Substitutions in a minibinder against methylated-DNA--protein-cysteine methyltransferase

The target is a bacterial methylated-DNA--protein-cysteine methyltransferase.

Target sequence: MNYKYTYESPLGTMIMLGTLTYLTDLFFVDESHAPTYDDAEYIEQLTGPFEVTIMWLDQYFNGQKPFITPPIQLEGTEFRKSVWSVLQTISYGETTTYGEIGKKIAEKQGKDKMSAQAVGGAVGHNPISIIIPCHRVIGSNGKLTGYAGGIERKKYMLDLEAKHK

Starting minibinder sequence: MEAIPFRFDRIIDEEEFEEQMERFEERIERRREKSKDKGNREVSIRVLERMKEFLTEYYEESEKARQ

All the structures and binding effects described here come from a structure prediction model, and none has been measured in a laboratory.

What does N40→D do in the binder's second helix?

Prediction: The mutant ranks lower. Neither it nor the starting design can be placed reliably on the target, so no contact explains the difference. The starting design remains the parent sequence, on which the next mutant is built.

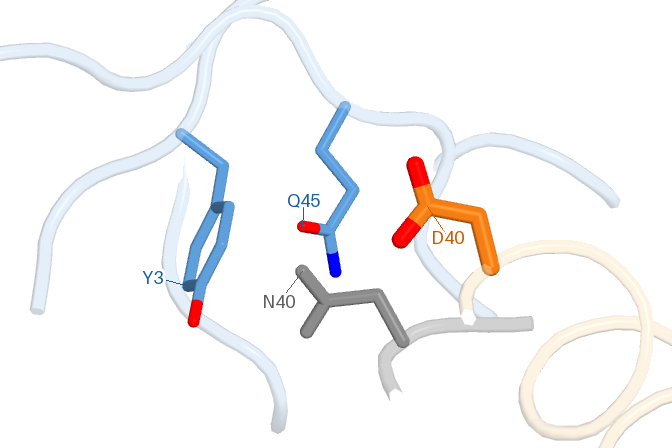
N40→D near target Y3 and Q45, with the old side chain in gray, the new one in orange and target residues in blue. The close-ups each come from a single predicted structure, whose polar contacts are dashed; the text counts only contacts that most of the models share.

What about a charge reversal in the first helix, R23→E?

Prediction: The predicted effect is positive. The binder now takes up a defined position, with its E23 hydrogen bonded to Q59 on a target helix. Glutamate can accept a hydrogen bond from the glutamine amide, and may suit this spot better than a long, positive arginine. E23 joins the parent sequence.

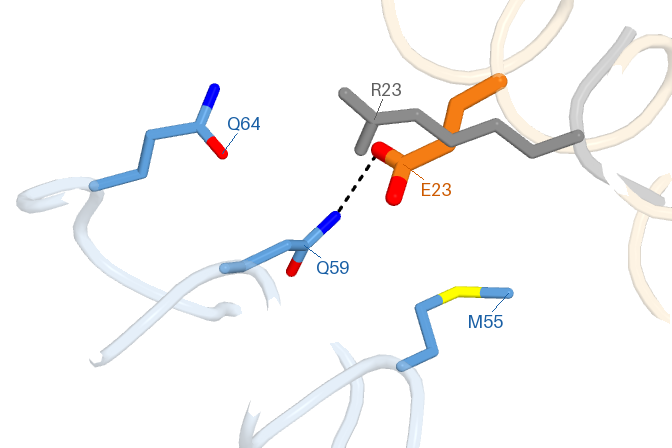
R23→E beside target M55, Q59 and Q64.

How does N40→M fare in the second helix?

Prediction: It ranks far lower. Binder N40 only grazes target Q45 and L46, yet with methionine the model no longer settles on a binding mode. Such light contact hardly explains the drop, though a longer, nonpolar side chain may fit poorly here.

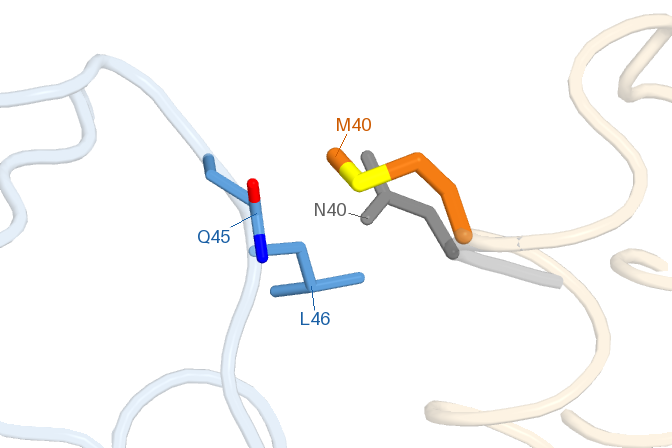
N40→M overlaid on the parent's pose, with target Q45 and L46.

What happens with E23→K in the first helix?

Prediction: Predicted affinity is lower. The glutamate's hydrogen bond to target Q59 goes, and lysine finds no lasting partner. Both arginine and lysine trail glutamate, which suggests that this position disfavors a positive side chain.

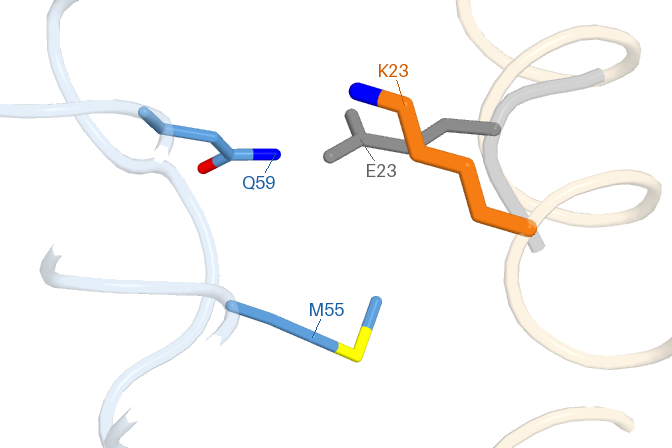
E23→K with target M55 and Q59.

What if two first-helix charges are removed, with E23→M/R27→Q?

Prediction: The pair is predicted to be strongly deleterious. In the parent sequence, E23 bonds to target Q59, while R27 lies against target M55 and forms a salt bridge with D58. The mutant has no reliable placement. Methionine is a poor hydrogen bond partner and glutamine cannot form a salt bridge, so either could be responsible.

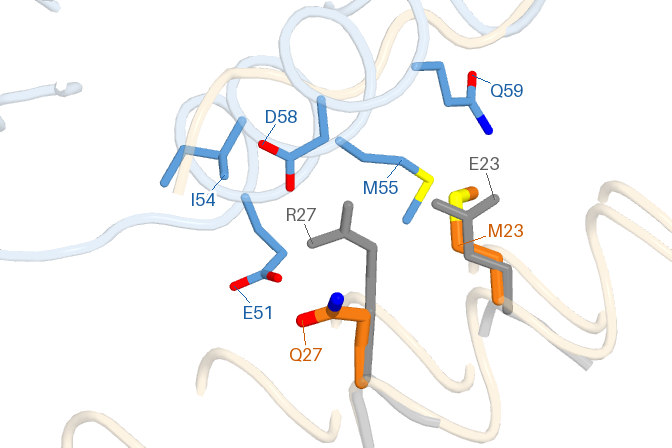
E23→M/R27→Q overlaid on the parent's pose, with target E51, I54, M55, D58 and Q59.

How does R7→K/Q20→M, in the binder's opening loop and first helix, compare?

Prediction: This mutant ranks lower, and its position becomes uncertain. Binder R7 rests on target T69 and pairs with it backbone to backbone, while binder Q20 hydrogen bonds to target Q59 and touches F67. Lysine could in principle keep a backbone bond, so losing the Q20 amide is a plausible cause, but it is not tested alone.

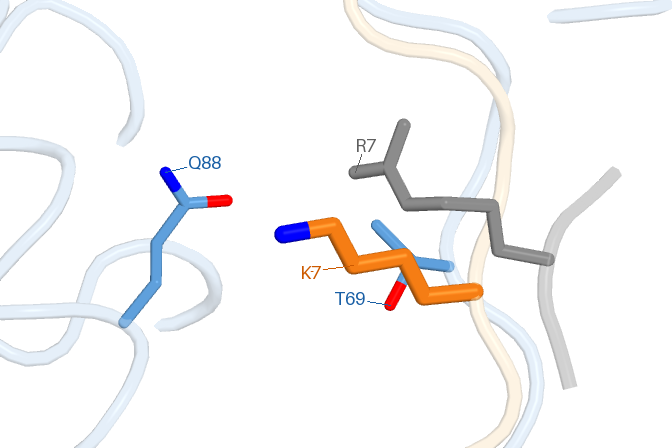
R7→K near target T69 and Q88.

What does the conservative first-helix substitution R27→K do by itself?

Prediction: The predicted effect is negative. The parent's arginine covers target M55 and pairs with D58, whereas the lysine mutant has no clear docking. Positive charge alone seems insufficient in this arrangement, perhaps because arginine's broad, flat tip offers more packing and hydrogen bonding.

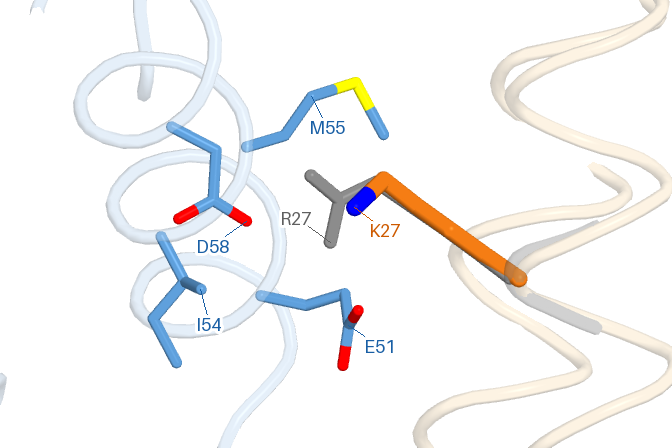
R27→K overlaid on the parent's pose, with target E51, I54, M55 and D58.

And R10→S, in the opening loop?

Prediction: Predicted affinity is much lower. Binder R10 hydrogen bonds to the backbone of target K65 and P66 and leans on F67. Serine is probably too short to do either, and the model finds no dependable arrangement for the complex.

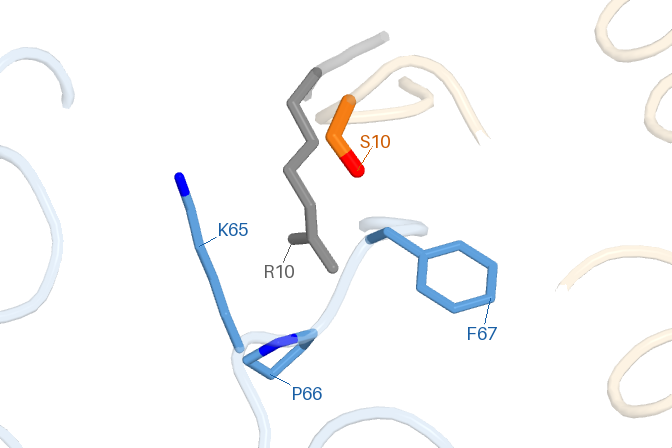
R10→S with target K65, P66 and F67.

What follows from one substitution in each helix, R27→H/L48→K?

Prediction: The mutant ranks far lower and lacks a settled position. Histidine is shorter than arginine and mostly neutral, so it is unlikely to keep the salt bridge to target D58. Binder L48 packs against target E51, and although a lysine might pair with that acid, it also removes hydrophobic surface. The two effects cannot be separated.

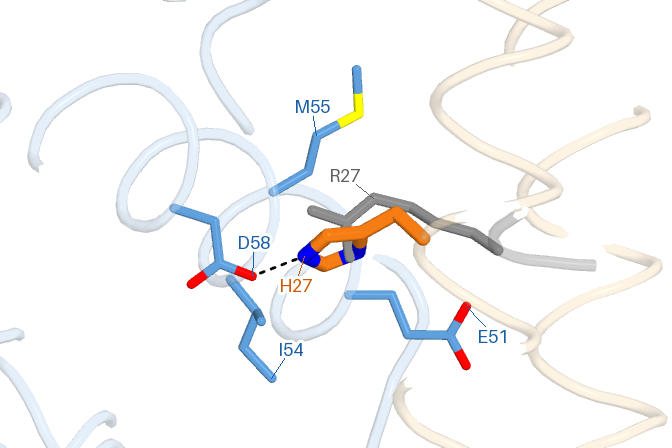
R27→H among target E51, I54, M55 and D58.

How about D9→I/Q20→A, in the opening loop and first helix?

Prediction: The combination is predicted to be deleterious. Binder D9 sits against target F67, pairs with its backbone and hydrogen bonds to T69. Isoleucine has no polar side chain, and alanine cannot reproduce binder Q20's bond to target Q59. Either loss might explain why the docking becomes unclear.

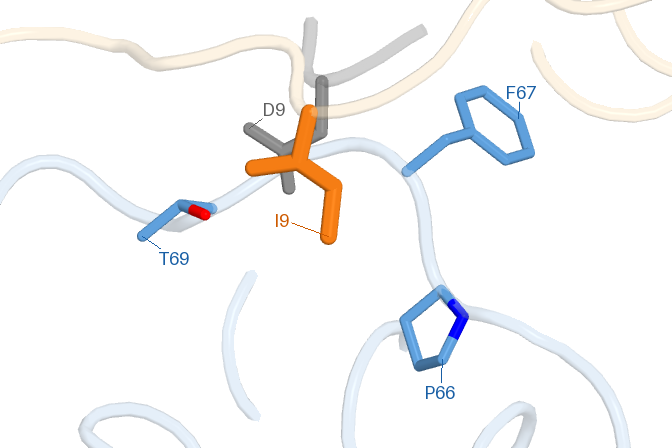
D9→I beside target P66, F67 and T69.

What do two aromatic residues, E23→Y/R27→F, do to the first helix?

Prediction: The predicted effect is strongly negative, with no trustworthy binding mode. Rings could conceivably cover target M55, but they replace the charged groups that bond to target Q59 and D58. This patch appears to need more than bulk.

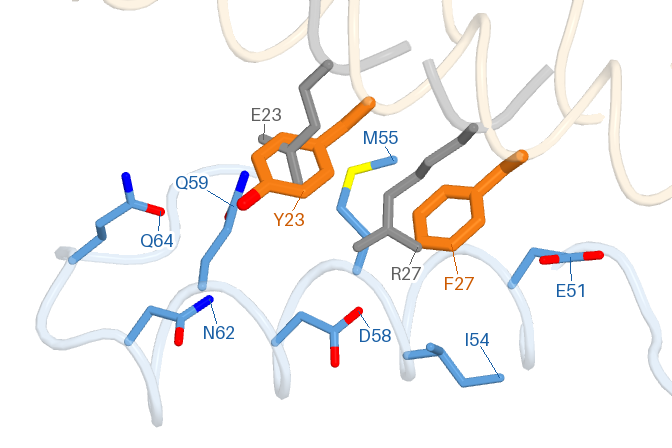
E23→Y/R27→F with target residues including M55, D58 and Q59.

Where does R7→Q/R31→E, in the opening loop and first helix, rank?

Prediction: It ranks lower and cannot be placed with confidence. Binder R31 forms a salt bridge with target E51, so a glutamate there would probably be repelled. Changing binder R7, which contacts target T69, may also contribute.

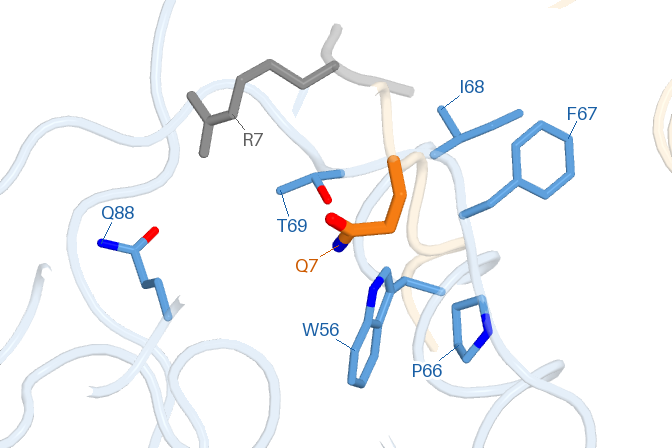
R7→Q overlaid on the parent's pose, near target F67, I68, T69 and Q88.

What about R7→W/R27→N, in the same two segments?

Prediction: Predicted affinity is far lower, and the binding mode is again unresolved. Asparagine lacks the reach and charge that binder R27 uses at target M55 and D58, while tryptophan might crowd target T69. The parent sequence still carries only R23→E.

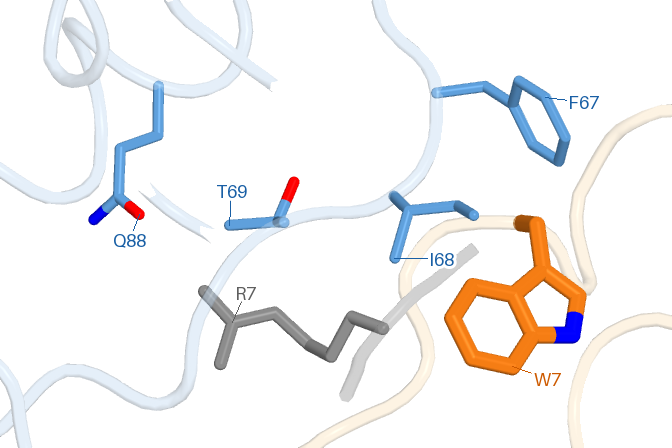
R7→W overlaid on the parent's pose, with target F67, I68, T69 and Q88.

What does P5→W do in the opening loop?

Prediction: It is predicted to be strongly beneficial and enters the parent sequence. Proline only brushes target P71, whereas W5 makes backbone hydrogen bonds with target T69. Replacing proline frees a backbone NH and relaxes the loop's geometry, which may matter as much as the new ring.

The whole binder also shifts. Its R27 now packs against target E51, and its R31 reaches target T47 and the backbone of L46. Binder F6 leaves target V52 and P71, and binder R7 gives up its backbone bond to T69, so the gain may reflect the wider rearrangement.

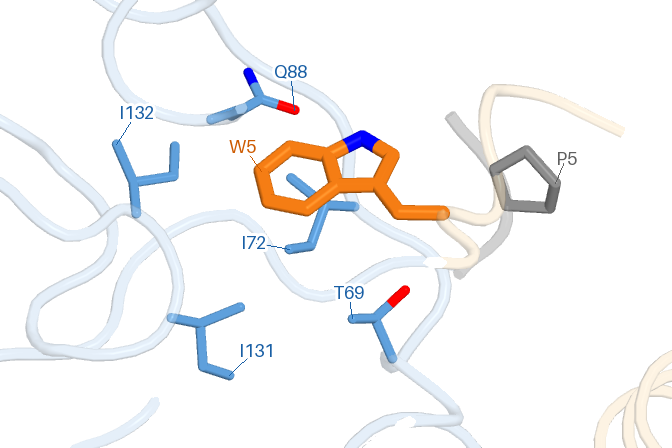
P5→W with the old binder overlaid on the new pose, near target T69, I72 and Q88.

How does R31→Y/G39→E, with a substitution in each helix, fare?

Prediction: The mutant ranks higher and becomes the parent sequence. Binder R31's salt bridge to target E51 and its contacts with L46 and T47 give way to a tyrosine that lies against E51 and hydrogen bonds to it. Binder E39 packs against target L20, which glycine scarcely reached, and may also steady the helix. Elsewhere, binder M51 gains contact with target I68 as binder Y58 loses it, and binder L48 leaves target E51. Neither substitution can take sole credit.

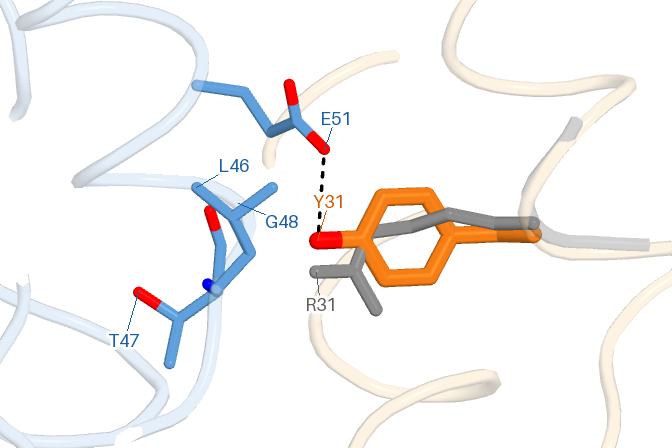
R31→Y with target L46, T47, G48 and E51.

What happens with E2→P/R27→K, near the N terminus and in the first helix?

Prediction: The predicted effect is strongly negative. In the current pose, binder R27 packs against target E51 and M55 and forms a salt bridge with E51, all of which lysine preserves. P2 rests on target Y22, where E2 made only glancing contact, and binder M51 loses target I68. These modest changes do not account for so large a drop.

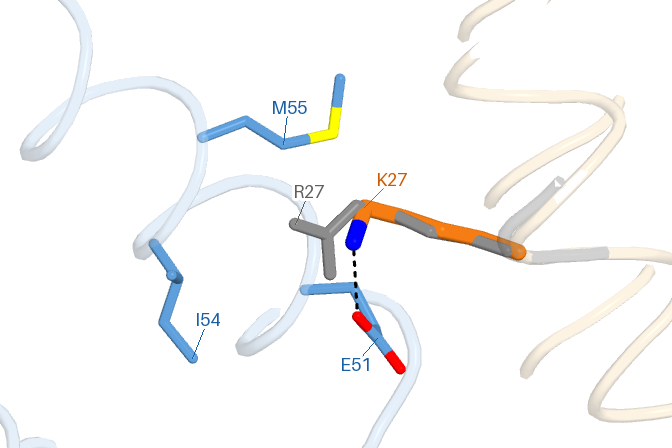
R27→K beside target E51, I54 and M55.

What is the effect of I12→P, in the loop before the first helix?

Prediction: This mutant ranks far lower. Isoleucine packs against target F67, while proline makes no persistent contact. The binder shifts, separating its W5 from target Q88, its D37 from Q45 and its V47 from P71. Proline probably both removes a hydrophobic contact and reshapes the loop.

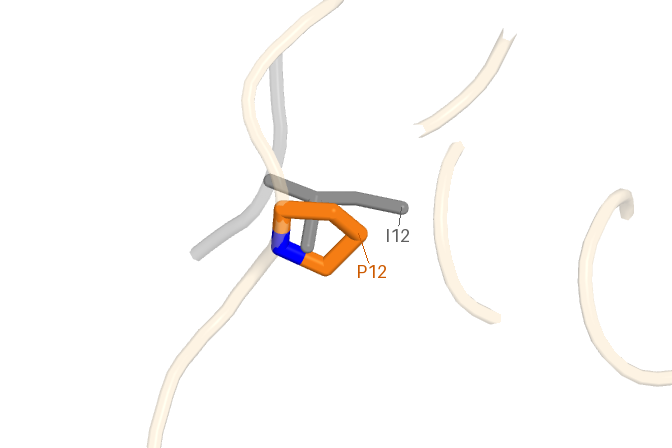
I12→P with the old binder overlaid on the new pose and no target residue close enough to draw.

How does R27→K/V43→G, spanning the two helices, compare?

Prediction: Predicted affinity is lower. Lysine again keeps the contacts with target E51 and M55, but glycine loses most of valine's packing against target L20 and may loosen the helix. Binder V47 gains target T21 and binder Y58 regains I68, while binder D37 and M51 lose target Q45 and I68, respectively. The cost could come from either substitution.

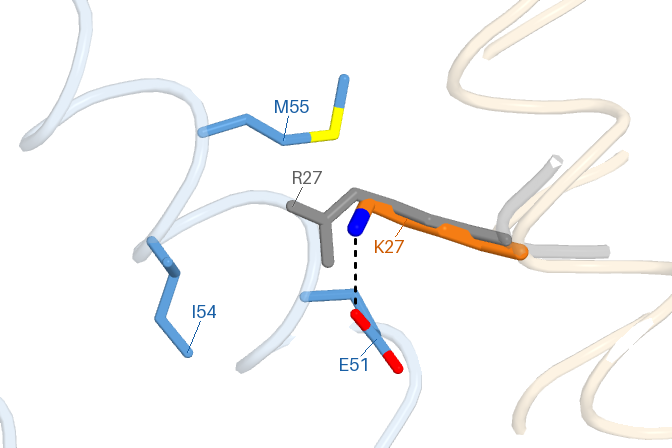
R27→K, from the R27→K/V43→G mutant, with target E51, I54 and M55.

What does E18→L do in the first helix?

Prediction: It is predicted to be strongly deleterious. Neither residue has a stable contact with the target, so the interface offers no explanation. The effect may lie within the binder itself.

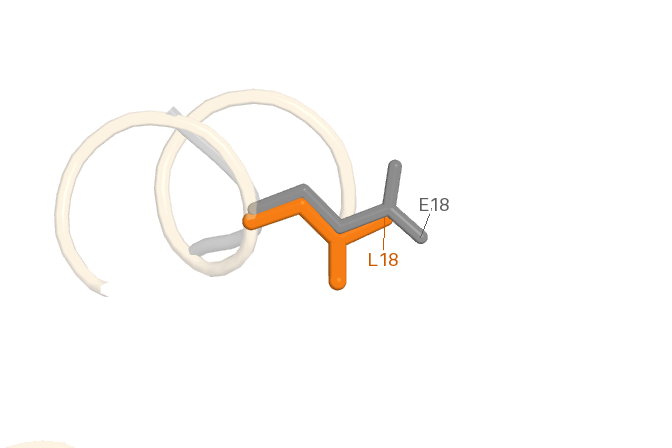
E18→L, with no target residue near enough to show.

The best design carries P5→W/R23→E/R31→Y/G39→E. It ranks far higher than the start and has a confidently predicted interface.

Final sequence: MEAIWFRFDRIIDEEEFEEQMEEFEERIERYREKSKDKENREVSIRVLERMKEFLTEYYEESEKARQ

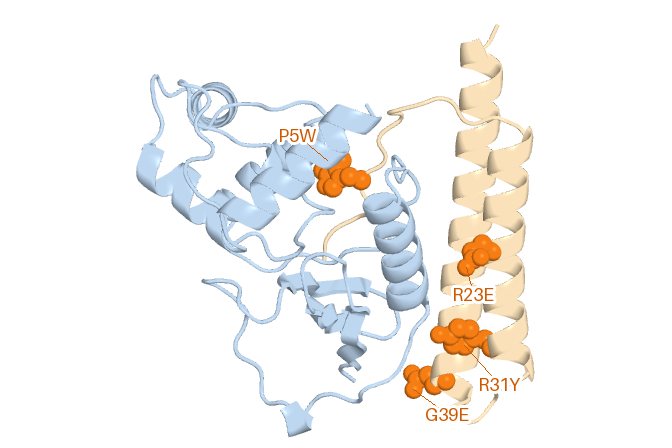
The final complex, with the target in pale blue, the binder in pale orange and side chains that differ from the start as orange spheres.

The predictions favor a binder that covers the target's F67, I68 and P71 with hydrophobic side chains, here I4, I12, F24, V47, M51, F54, L55 and Y58, though most of these are not varied. In the binder's opening loop, they favor tryptophan over proline at 5, isoleucine at 12, and a long arginine at 10 that reaches the backbone of target K65.

Along the target helix, they favor side chains that combine packing with polar groups: binder Q20 at target Q59, E23 beside M55, and R27 across M55 and E51. Binder Y31, at target E51, and E39, at target L20, are favored as a pair. Binder N40 and V43 complete the contact with L20, and asparagine outranks both alternatives tried at 40.

The predictions argue against a positive charge at binder position 23, serine at 10, proline at 12 and leucine at 18. Every mutant that replaces R27 also ranks lower, even with lysine, although only that substitution is tested alone.